Mutations in an antibody Fv modelled against a DUF3343 domain-containing protein

The target was a DUF3343 domain-containing protein from a Clostridiaceae bacterium, and the sequence used may represent one domain of it. The site comprised a helical face running from Gln9 to Ser17, a strand from Asp27 to Ala30, the stretch beyond it that includes Thr31, Pro32 and Arg33, and a neighbouring patch around Ser42, Tyr43 and Arg46. All structures and binding changes were computational predictions, and none was measured.

Target sequence: MYIAIFQNQNECVKVHSLLTKRGIQSDIIATPRKYLRTGSCSYCLRFHPHNIDRVRQSAKSAGIPILAIYKL

Starting Fv: VH: EVQLLESGGGLVQPGGSLRLSCAASGFTFSSHLMSWVRQAPGKGLEWVSAIFPVGNIAYYADSVKGRFTISRDNSKNTLYLQMNSLRDEDTAVYYCAKFNKYDGSPPKGDWGQGTLVTVSS VL: DIQMTQSPSSLSASVGDRVTITCQASQDIDVYLNWYQQRPGKAPKLLIFEASRLLTGVPSRFSGSGSGTDFTFTISSLQPEDIATYYCQQVYRVRTTFGQGTKLEIK

Predicted complex (target, then binder):
Amino acid sequence: MYIAIFQNQNECVKVHSLLTKRGIQSDIIATPRKYLRTGSCSYCLRFHPHNIDRVRQSAKSAGIPILAIYKL
Amino acid sequence: EVQLLESGGGLVQPGGSLRLSCAASGFTFSSHLMSWVRQAPGKGLEWVSAIFPVGNIAYYADSVKGRFTISRDNSKNTLYLQMNSLRDEDTAVYYCAKFNKYDGSPPKGDWGQGTLVTVSS
Amino acid sequence: DIQMTQSPSSLSASVGDRVTITCQASQDIDVYLNWYQQRPGKAPKLLIFEASRLLTGVPSRFSGSGSGTDFTFTISSLQPEDIATYYCQQVYRVRTTFGQGTKLEIK
Repeated sequence: MYIAIFQNQNECVKVHSLLTKRGIQSDIIATPRKYLRTGSCSYCLRFHPHNIDRVRQSAKSAGIPILAIYKL
Repeated sequence: EVQLLESGGGLVQPGGSLRLSCAASGFTFSSHLMSWVRQAPGKGLEWVSAIFPVGNIAYYADSVKGRFTISRDNSKNTLYLQMNSLRDEDTAVYYCAKFNKYDGSPPKGDWGQGTLVTVSS
Repeated sequence: DIQMTQSPSSLSASVGDRVTITCQASQDIDVYLNWYQQRPGKAPKLLIFEASRLLTGVPSRFSGSGSGTDFTFTISSLQPEDIATYYCQQVYRVRTTFGQGTKLEIK
């Protein structure tokens, strides 16, 4: 599984909502402690690695930057 | 100081409806995930529902899905739970709560006092 | 859903005893575990967050440890006012879940 980190909770939720509308499975989880940074959202988006391009495209279409992607 | 105050509980017959309210203060309500948790008499804590700050995305326990609707009014700092098709097993104290402090501030008292819902024929 | 298995269900101990309660998650929840105290007729009170961090004003006899799936809550020297039911809670997912509770009594 991969996680995408966003600047704030609203952006994370908006991207998740858009993925849901597009039929792309994802989940919102607490950001694992080792990836938690000052100035980043404590929630992150979890998704299957094969969806990475669709997740990037959906965030871009909403004008929402992804700060980082990590493998869980 | 965080304050959460539930209201709207009462006695209702099976199949009836109630709407619970939770007035929030002492934090930025519009930036927090809000939840309902219930506790049947003499039983443990059961999560019921949660709603994100943007108001469109809500989650429900399987036991209440399709019967309960969580909502929020960020302009009034108020959380709601519309409960329809009530059953005897919905009898519980219902708590308004917030979990997960990811804004960098320390957590403090994250539960209301509860409001009792009794479903009885 | 993440199941939280709490042990024991009930416990009797004497004043001054060390009390230990365990909580096991059905999957990795990192450190996102809370411990609550609930006295009869009262709302739950948060004691510990992020597995090991004491809330301000909580007595130092309370402690927590663990990460991943296995968590421990300890009262180093039991006091009469510690009579309560204790719950663990995972807050890793939005669909938060609670342990069954541990009823603590003083004998």

Residues are numbered sequentially along each chain, without a standard antibody scheme. In the starting model, heavy-chain CDR-H2 lay against the target helix and CDR-H3 against target Ala30 and Tyr43, while the light-chain loops followed the target from Asp27 to Arg33. Each step was made on the running best, initially the starting Fv.

Step 1. Heavy-chain I57V with light-chain D30Y was computed against the running best, and the outcome was strongly negative for binding. Heavy-chain Ile57 (CDR-H2) had packed against target Val13 and Ser17, and light-chain Asp30 (CDR-L1) had hydrogen-bonded to the backbone of target Arg33. The variant could not be placed reliably on the target. Either the shorter valine or the bulky tyrosine could have been responsible, and neither was kept.

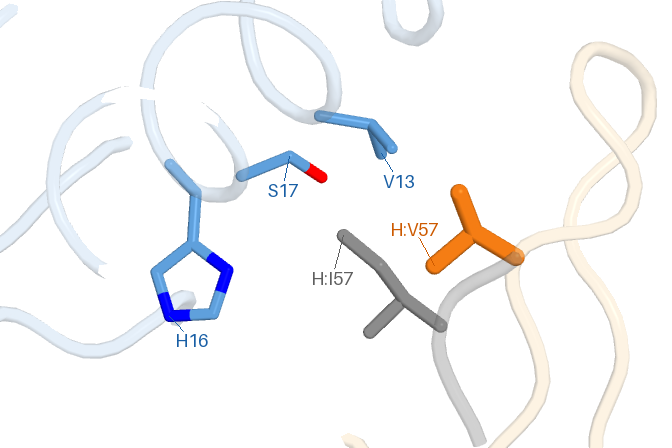
Heavy-chain I57V near target Val13, His16 and Ser17, with the old side chain in gray, the new one in orange and target residues in blue. Throughout, dashed lines are the polar contacts of just the one model drawn; only those that persist from model to model count as bonds in the text.

Step 2. The heavy-chain F52I mutation was predicted to compromise affinity severely. Phe52, in CDR-H2, had contacted target Val13, Ile28 and Tyr43, linking the helix to the strands. With isoleucine, no dependable binding orientation emerged, suggesting that a smaller, branched hydrophobe could not span this surface. Phe52 was retained.

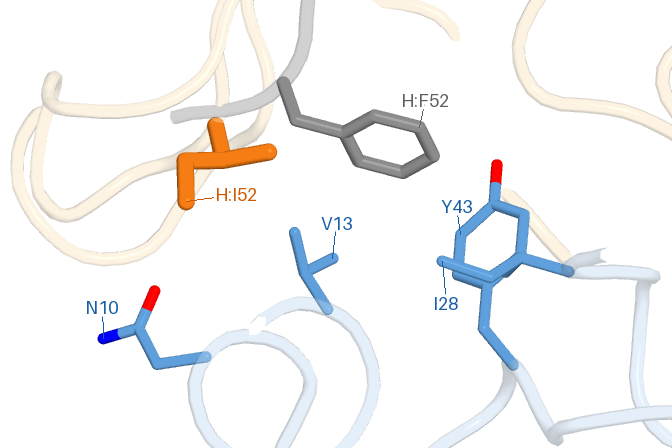
Heavy-chain F52I with target Asn10, Val13, Ile28 and Tyr43.

Step 3. For heavy-chain L33F with light-chain D30N, predicted affinity fell sharply. Heavy-chain Leu33 (CDR-H1) had only grazed target Gln9 and Tyr43, whereas light-chain Asp30 had bonded to the target Arg33 backbone. The modelled complex was too uncertain to assign new contacts. Crowding by the ring and loss of a negative charge near the arginine were both plausible causes, and the pair was discarded.

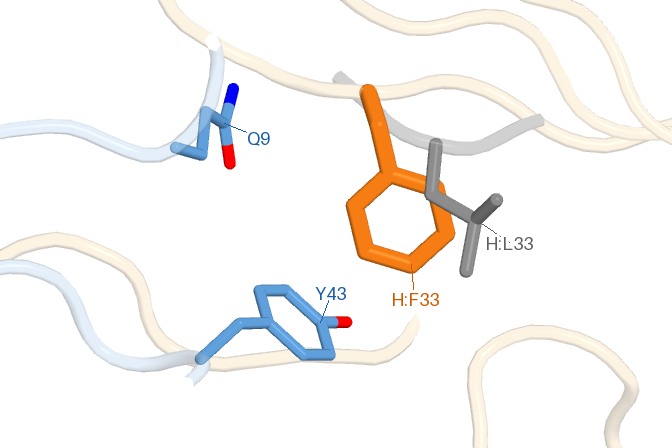
Heavy-chain L33F beside target Gln9 and Tyr43.

Step 4. Relative to the running best, heavy-chain F52T was computed to be strongly unfavorable for binding. Threonine, small and polar, replaced the ring that had covered target Val13, Ile28 and Tyr43, and again no reliable arrangement was found. As in step 2, the position appeared to need a large nonpolar surface, and Phe52 stayed.

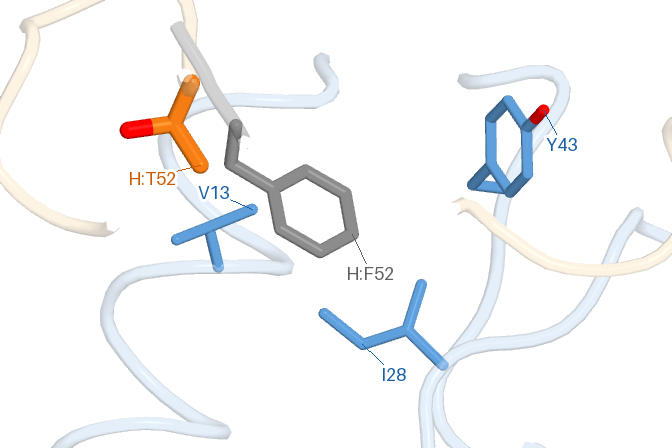
Heavy-chain F52T with target Val13, Ile28 and Tyr43.

Step 5. The heavy-chain V54T mutation was expected to weaken affinity. Val54 (CDR-H2) had packed against target Asn10, which threonine scarcely reached. Heavy-chain Tyr102 also lost target Tyr43, although light-chain Tyr32 gained a hydrogen bond to the target Arg33 backbone. Because valine and threonine are similar in shape, exchanging a methyl for a hydroxyl probably cost nonpolar packing. Val54 was retained.

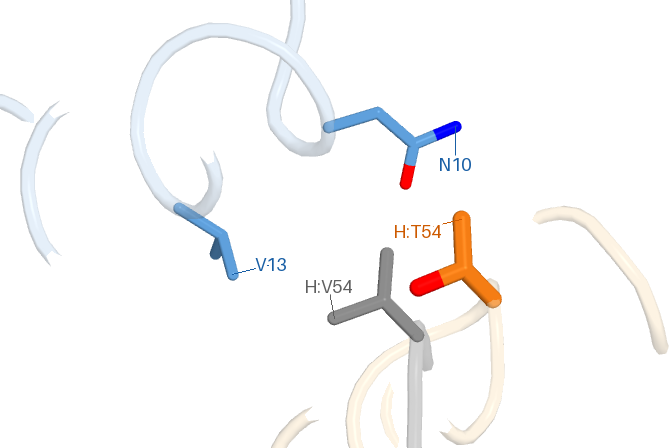
Heavy-chain V54T near target Asn10 and Val13.

Step 6. With heavy-chain G55L and K101L, predicted affinity rose. Neither Gly55 (CDR-H2) nor Lys101 (CDR-H3) had made a steady contact. Leu55 now brushed target Lys14 and Leu101 packed against target Cys41, while heavy-chain Pro53 lost target Gln9. Added nonpolar surface at previously unused positions may explain the gain, although the contributions were not separated. Both mutations entered the running best.

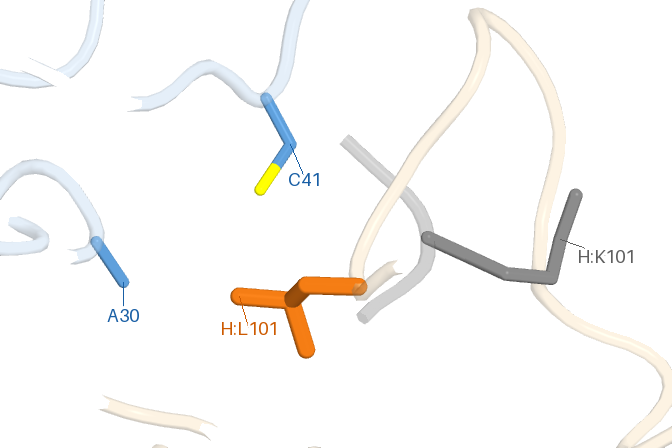
Heavy-chain K101L with target Ala30 and Cys41.

Step 7. Heavy-chain L33I with light-chain Y32K gave a computed outcome that was negative for binding. Heavy-chain Ile33 packed against target Tyr43, which leucine had hardly touched. Light-chain Tyr32 (CDR-L1) had packed against target Ala30 and Thr31 and hydrogen-bonded to the Thr31 backbone; lysine kept the bond but packed only against Ala30. Light-chain Asp30 gained target Pro32, while heavy-chain Val54 lost target Val13 and Lys14. The lost packing may have outweighed the gains, and the pair was dropped.

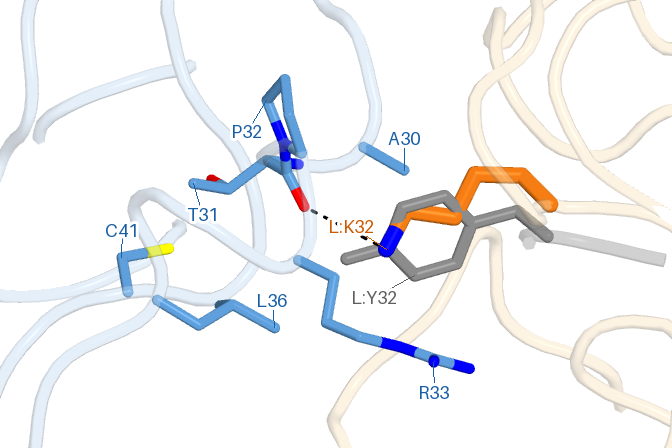
Light-chain Y32K with target residues including Ala30, Thr31, Pro32 and Arg33.

Step 8. The light-chain I29V and V91L mutations were predicted to boost affinity greatly. Position 29 (CDR-L1) had no steady target contact before or after. At position 91 (CDR-L3), valine had skimmed target Ala30 and Tyr43, and leucine skimmed only Ala30. The larger changes lay in the heavy chain, where Phe52 gained target Ile28 and Leu101 gained target Ala30 and Ser42, while Tyr59 lost a hydrogen bond to target His16. The benefit therefore seemed indirect, perhaps through reseating of the loops. Both mutations were carried forward.

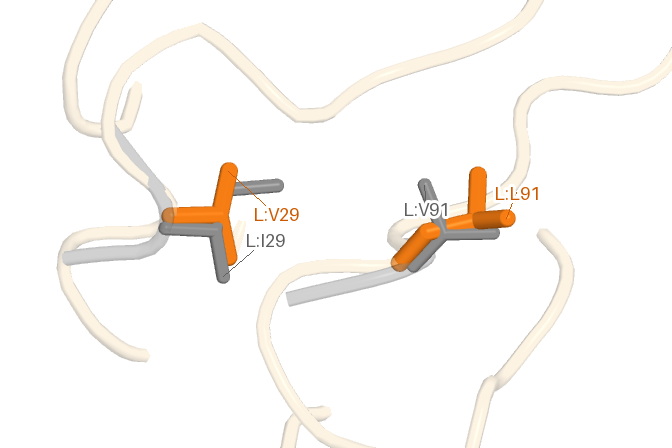
Light-chain V91L and I29V, with no target residue close enough to be drawn.

Step 9. For heavy-chain Y59M with D103N, predicted affinity went down. Tyr59 (CDR-H2) had lightly touched target His16 and Ile28, whereas methionine made no lasting contact. Position 103 (CDR-H3) remained at the fringe of target Ser42. Light-chain Val94 gained target Tyr43, and heavy-chain Val54 lost target Val13. These modest changes did not identify a cause, and neither mutation was kept.

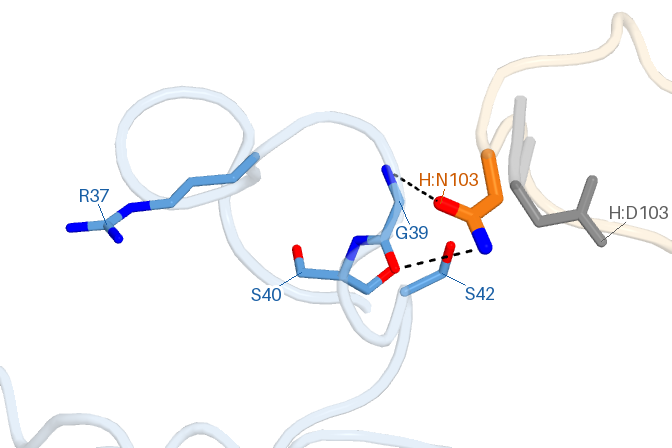
Heavy-chain D103N near target Arg37, Gly39, Ser40 and Ser42.

Step 10. Computed against the running best, heavy-chain F99W was strongly negative for binding. Neither residue at this CDR-H3 position contacted the target steadily, and heavy-chain Tyr59 even regained its hydrogen bond to target His16. The contacts thus did not explain the result, though the larger ring may have disturbed packing within the Fv. Phe99 was retained.

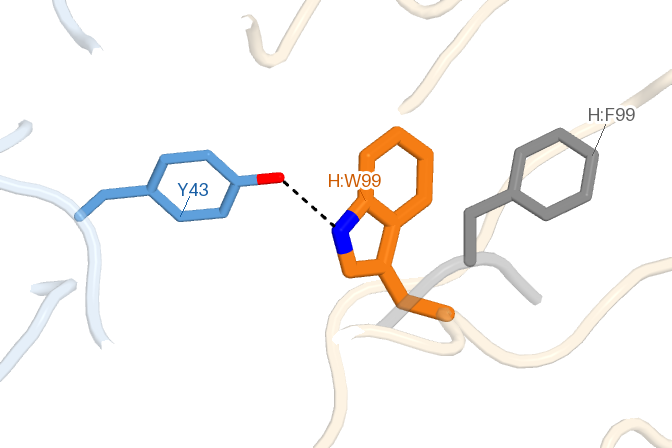
Heavy-chain F99W and target Tyr43.

Step 11. The heavy-chain I57L mutation was predicted to improve affinity. Isoleucine had packed against target Val13 and Ser17; leucine kept Val13 and exchanged Ser17 for His16. The backbone of heavy-chain Ser31 also gained a hydrogen bond to target Gln9. Since the residues are isomers, moving the branch point outward probably gave a better fit to the helix. Leu57 joined the running best.

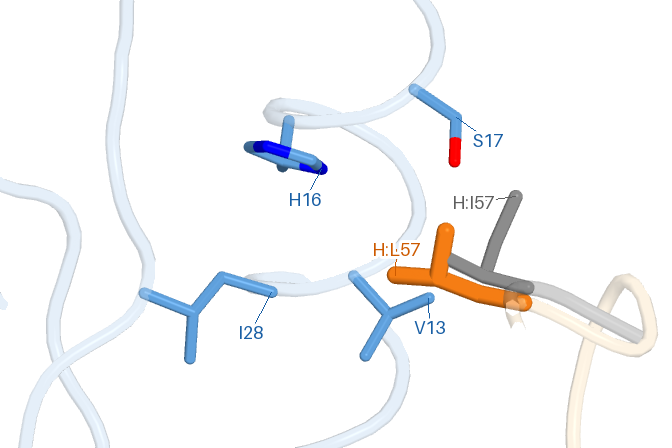
Heavy-chain I57L with target Val13, His16, Ser17 and Ile28.

Step 12. With heavy-chain L101Q and light-chain Y32G, expected affinity dropped steeply. Heavy-chain Leu101 had packed against target Ala30, Ser42 and Tyr43, of which glutamine kept only Tyr43. Glycine at light-chain position 32 gave up the packing against target Ala30 and Thr31 and the backbone hydrogen bond. Uncovering Ala30 from both chains was probably costly, and the pair was rejected.

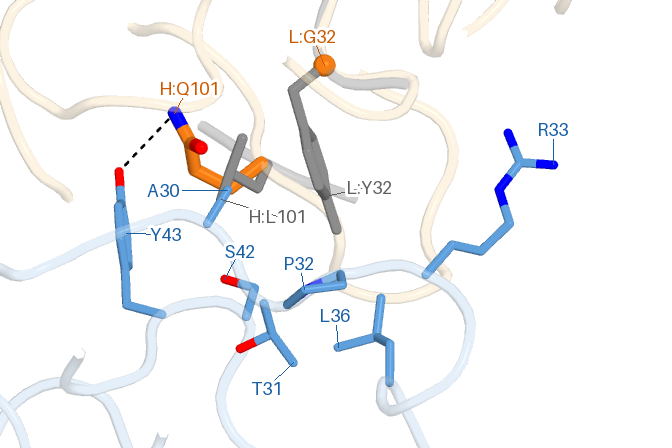
Heavy-chain L101Q and light-chain Y32G with target residues including Ala30, Thr31, Ser42 and Tyr43.

Step 13. Heavy-chain L57E with light-chain Y32G had a strongly negative computed effect on binding. Heavy-chain Glu57 kept target Val13 and replaced packing against target His16 with a hydrogen bond, while light-chain Gly32 again made no stable contact. In the heavy chain, Tyr102 gained target Leu36, but Ser31 lost its bond to target Gln9 and Leu101 lost target Ser42. Y32G, shared with step 12, was a likely contributor, leaving the effect of glutamate unresolved. Neither was kept.

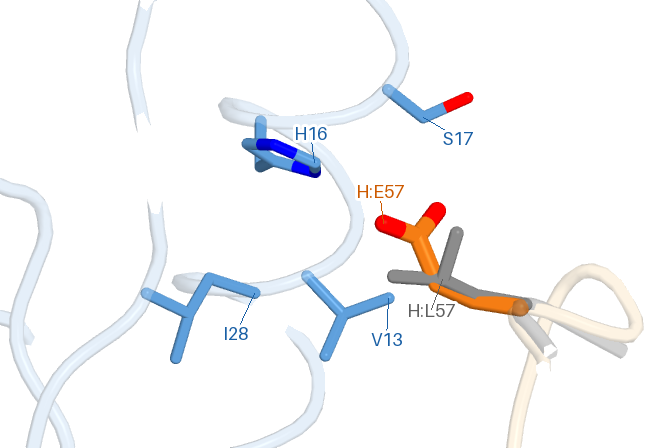
Heavy-chain L57E with target Val13, His16, Ser17 and Ile28.

Step 14. The heavy-chain F52M and light-chain Y32W mutations were predicted to reduce affinity. Heavy-chain Met52 kept target Val13 and Ile28 but lost Gln9, which Phe52 had contacted in the running best. Light-chain Trp32 preserved the tyrosine's contacts and added target Leu36. Heavy-chain Leu55 gained target Val13, but Ser31 lost its bond to target Gln9 and Leu57 lost target His16. A looser hold on the helix may have outweighed the additions, and the pair was discarded.

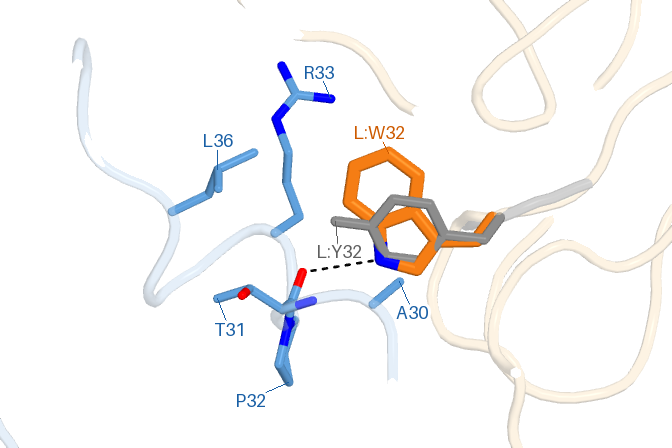
Light-chain Y32W with target Ala30, Thr31, Pro32, Arg33 and Leu36.

Step 15. For heavy-chain V54L, predicted affinity was essentially flat. Valine had packed against target Asn10 and Val13, and leucine packed against Asn10 and Lys14, apparently an even trade. Together with step 5, this suggested that nonpolar character mattered more here than exact size. Val54 remained in the running best.

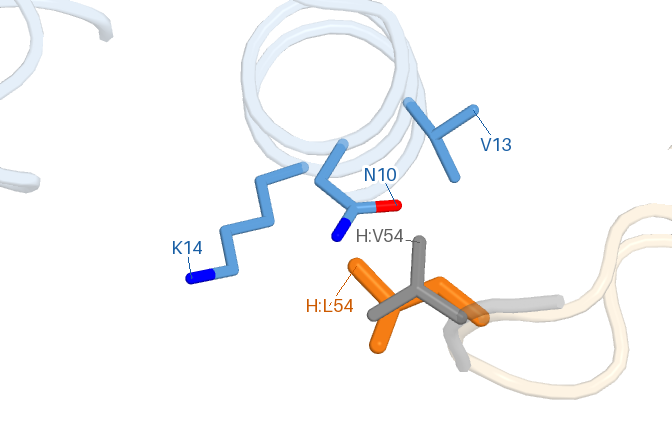
Heavy-chain V54L with target Asn10, Val13 and Lys14.

Step 16. Heavy-chain F52V with light-chain Y32Q was computed to be far worse for binding than the running best. Heavy-chain Val52 kept target Val13 but lost Gln9 and Ile28. Light-chain Gln32 kept target Ala30 but lost both interactions with Thr31. The backbone of light-chain Leu91 gained a hydrogen bond to target Tyr43, while heavy-chain Ser31, Val54 and Leu57 lost target Gln9, Val13 and His16, respectively. Removing both rings probably loosened both halves of the interface, and neither mutation was kept.

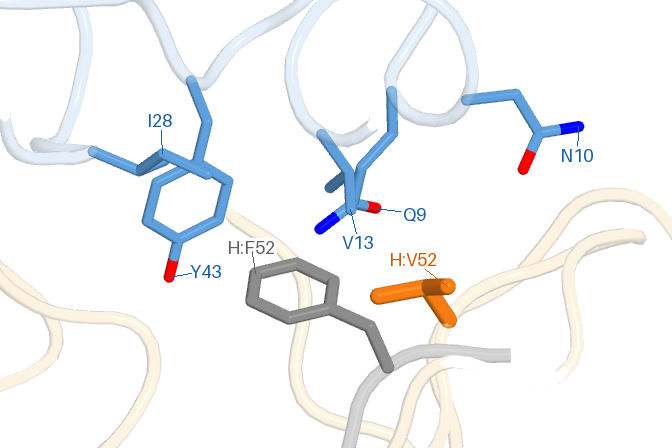
Heavy-chain F52V with target Gln9, Asn10, Val13, Ile28 and Tyr43.

The best design overall came from step 11 and carried heavy-chain G55L, I57L and K101L with light-chain I29V and V91L. Its interface was modelled with confidence, and it was predicted to bind far better than the starting Fv.

Final Fv: VH: EVQLLESGGGLVQPGGSLRLSCAASGFTFSSHLMSWVRQAPGKGLEWVSAIFPVLNLAYYADSVKGRFTISRDNSKNTLYLQMNSLRDEDTAVYYCAKFNLYDGSPPKGDWGQGTLVTVSS VL: DIQMTQSPSSLSASVGDRVTITCQASQDVDVYLNWYQQRPGKAPKLLIFEASRLLTGVPSRFSGSGSGTDFTFTISSLQPEDIATYYCQQLYRVRTTFGQGTKLEIK

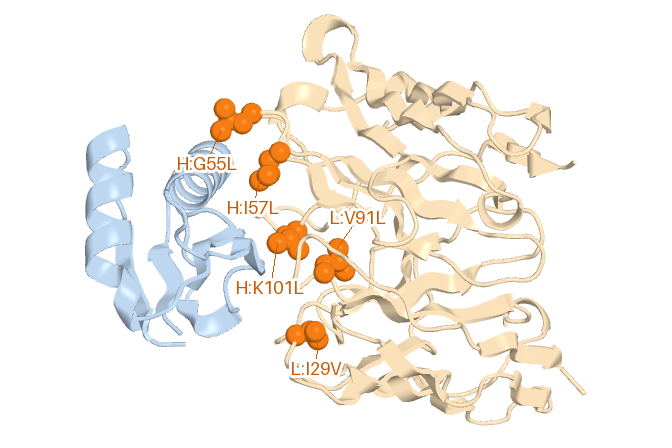
The final complex, with the target in pale blue, the binder in pale orange and side chains that differ from the start as orange spheres.

Overall, the predictions favored nonpolar heavy-chain cover of the target helix: an aromatic Phe52 over target Gln9, Val13 and Ile28, valine or leucine at position 54, and Leu57 against target Val13 and His16. Heavy-chain Leu55, beside target Lys14, and Leu101, over target Ala30, Ser42 and Tyr43, were favored as a pair, as were light-chain Val29 and Leu91, which made little direct contact.

In the light chain, the predictions favored keeping Tyr32 against target Ala30 and Thr31 and Asp30 at the target Arg33 backbone, although neither was mutated alone. Light-chain Glu50 and Arg93 formed salt bridges with target Arg33 and Asp27, respectively, and light-chain Tyr92 paired its backbone with target Ala30; these positions went untested. The changes to avoid, according to the predictions, were smaller branched residues at heavy-chain position 52, threonine at heavy-chain position 54, tryptophan at heavy-chain position 99 and, less certainly, loss of the ring at light-chain position 32.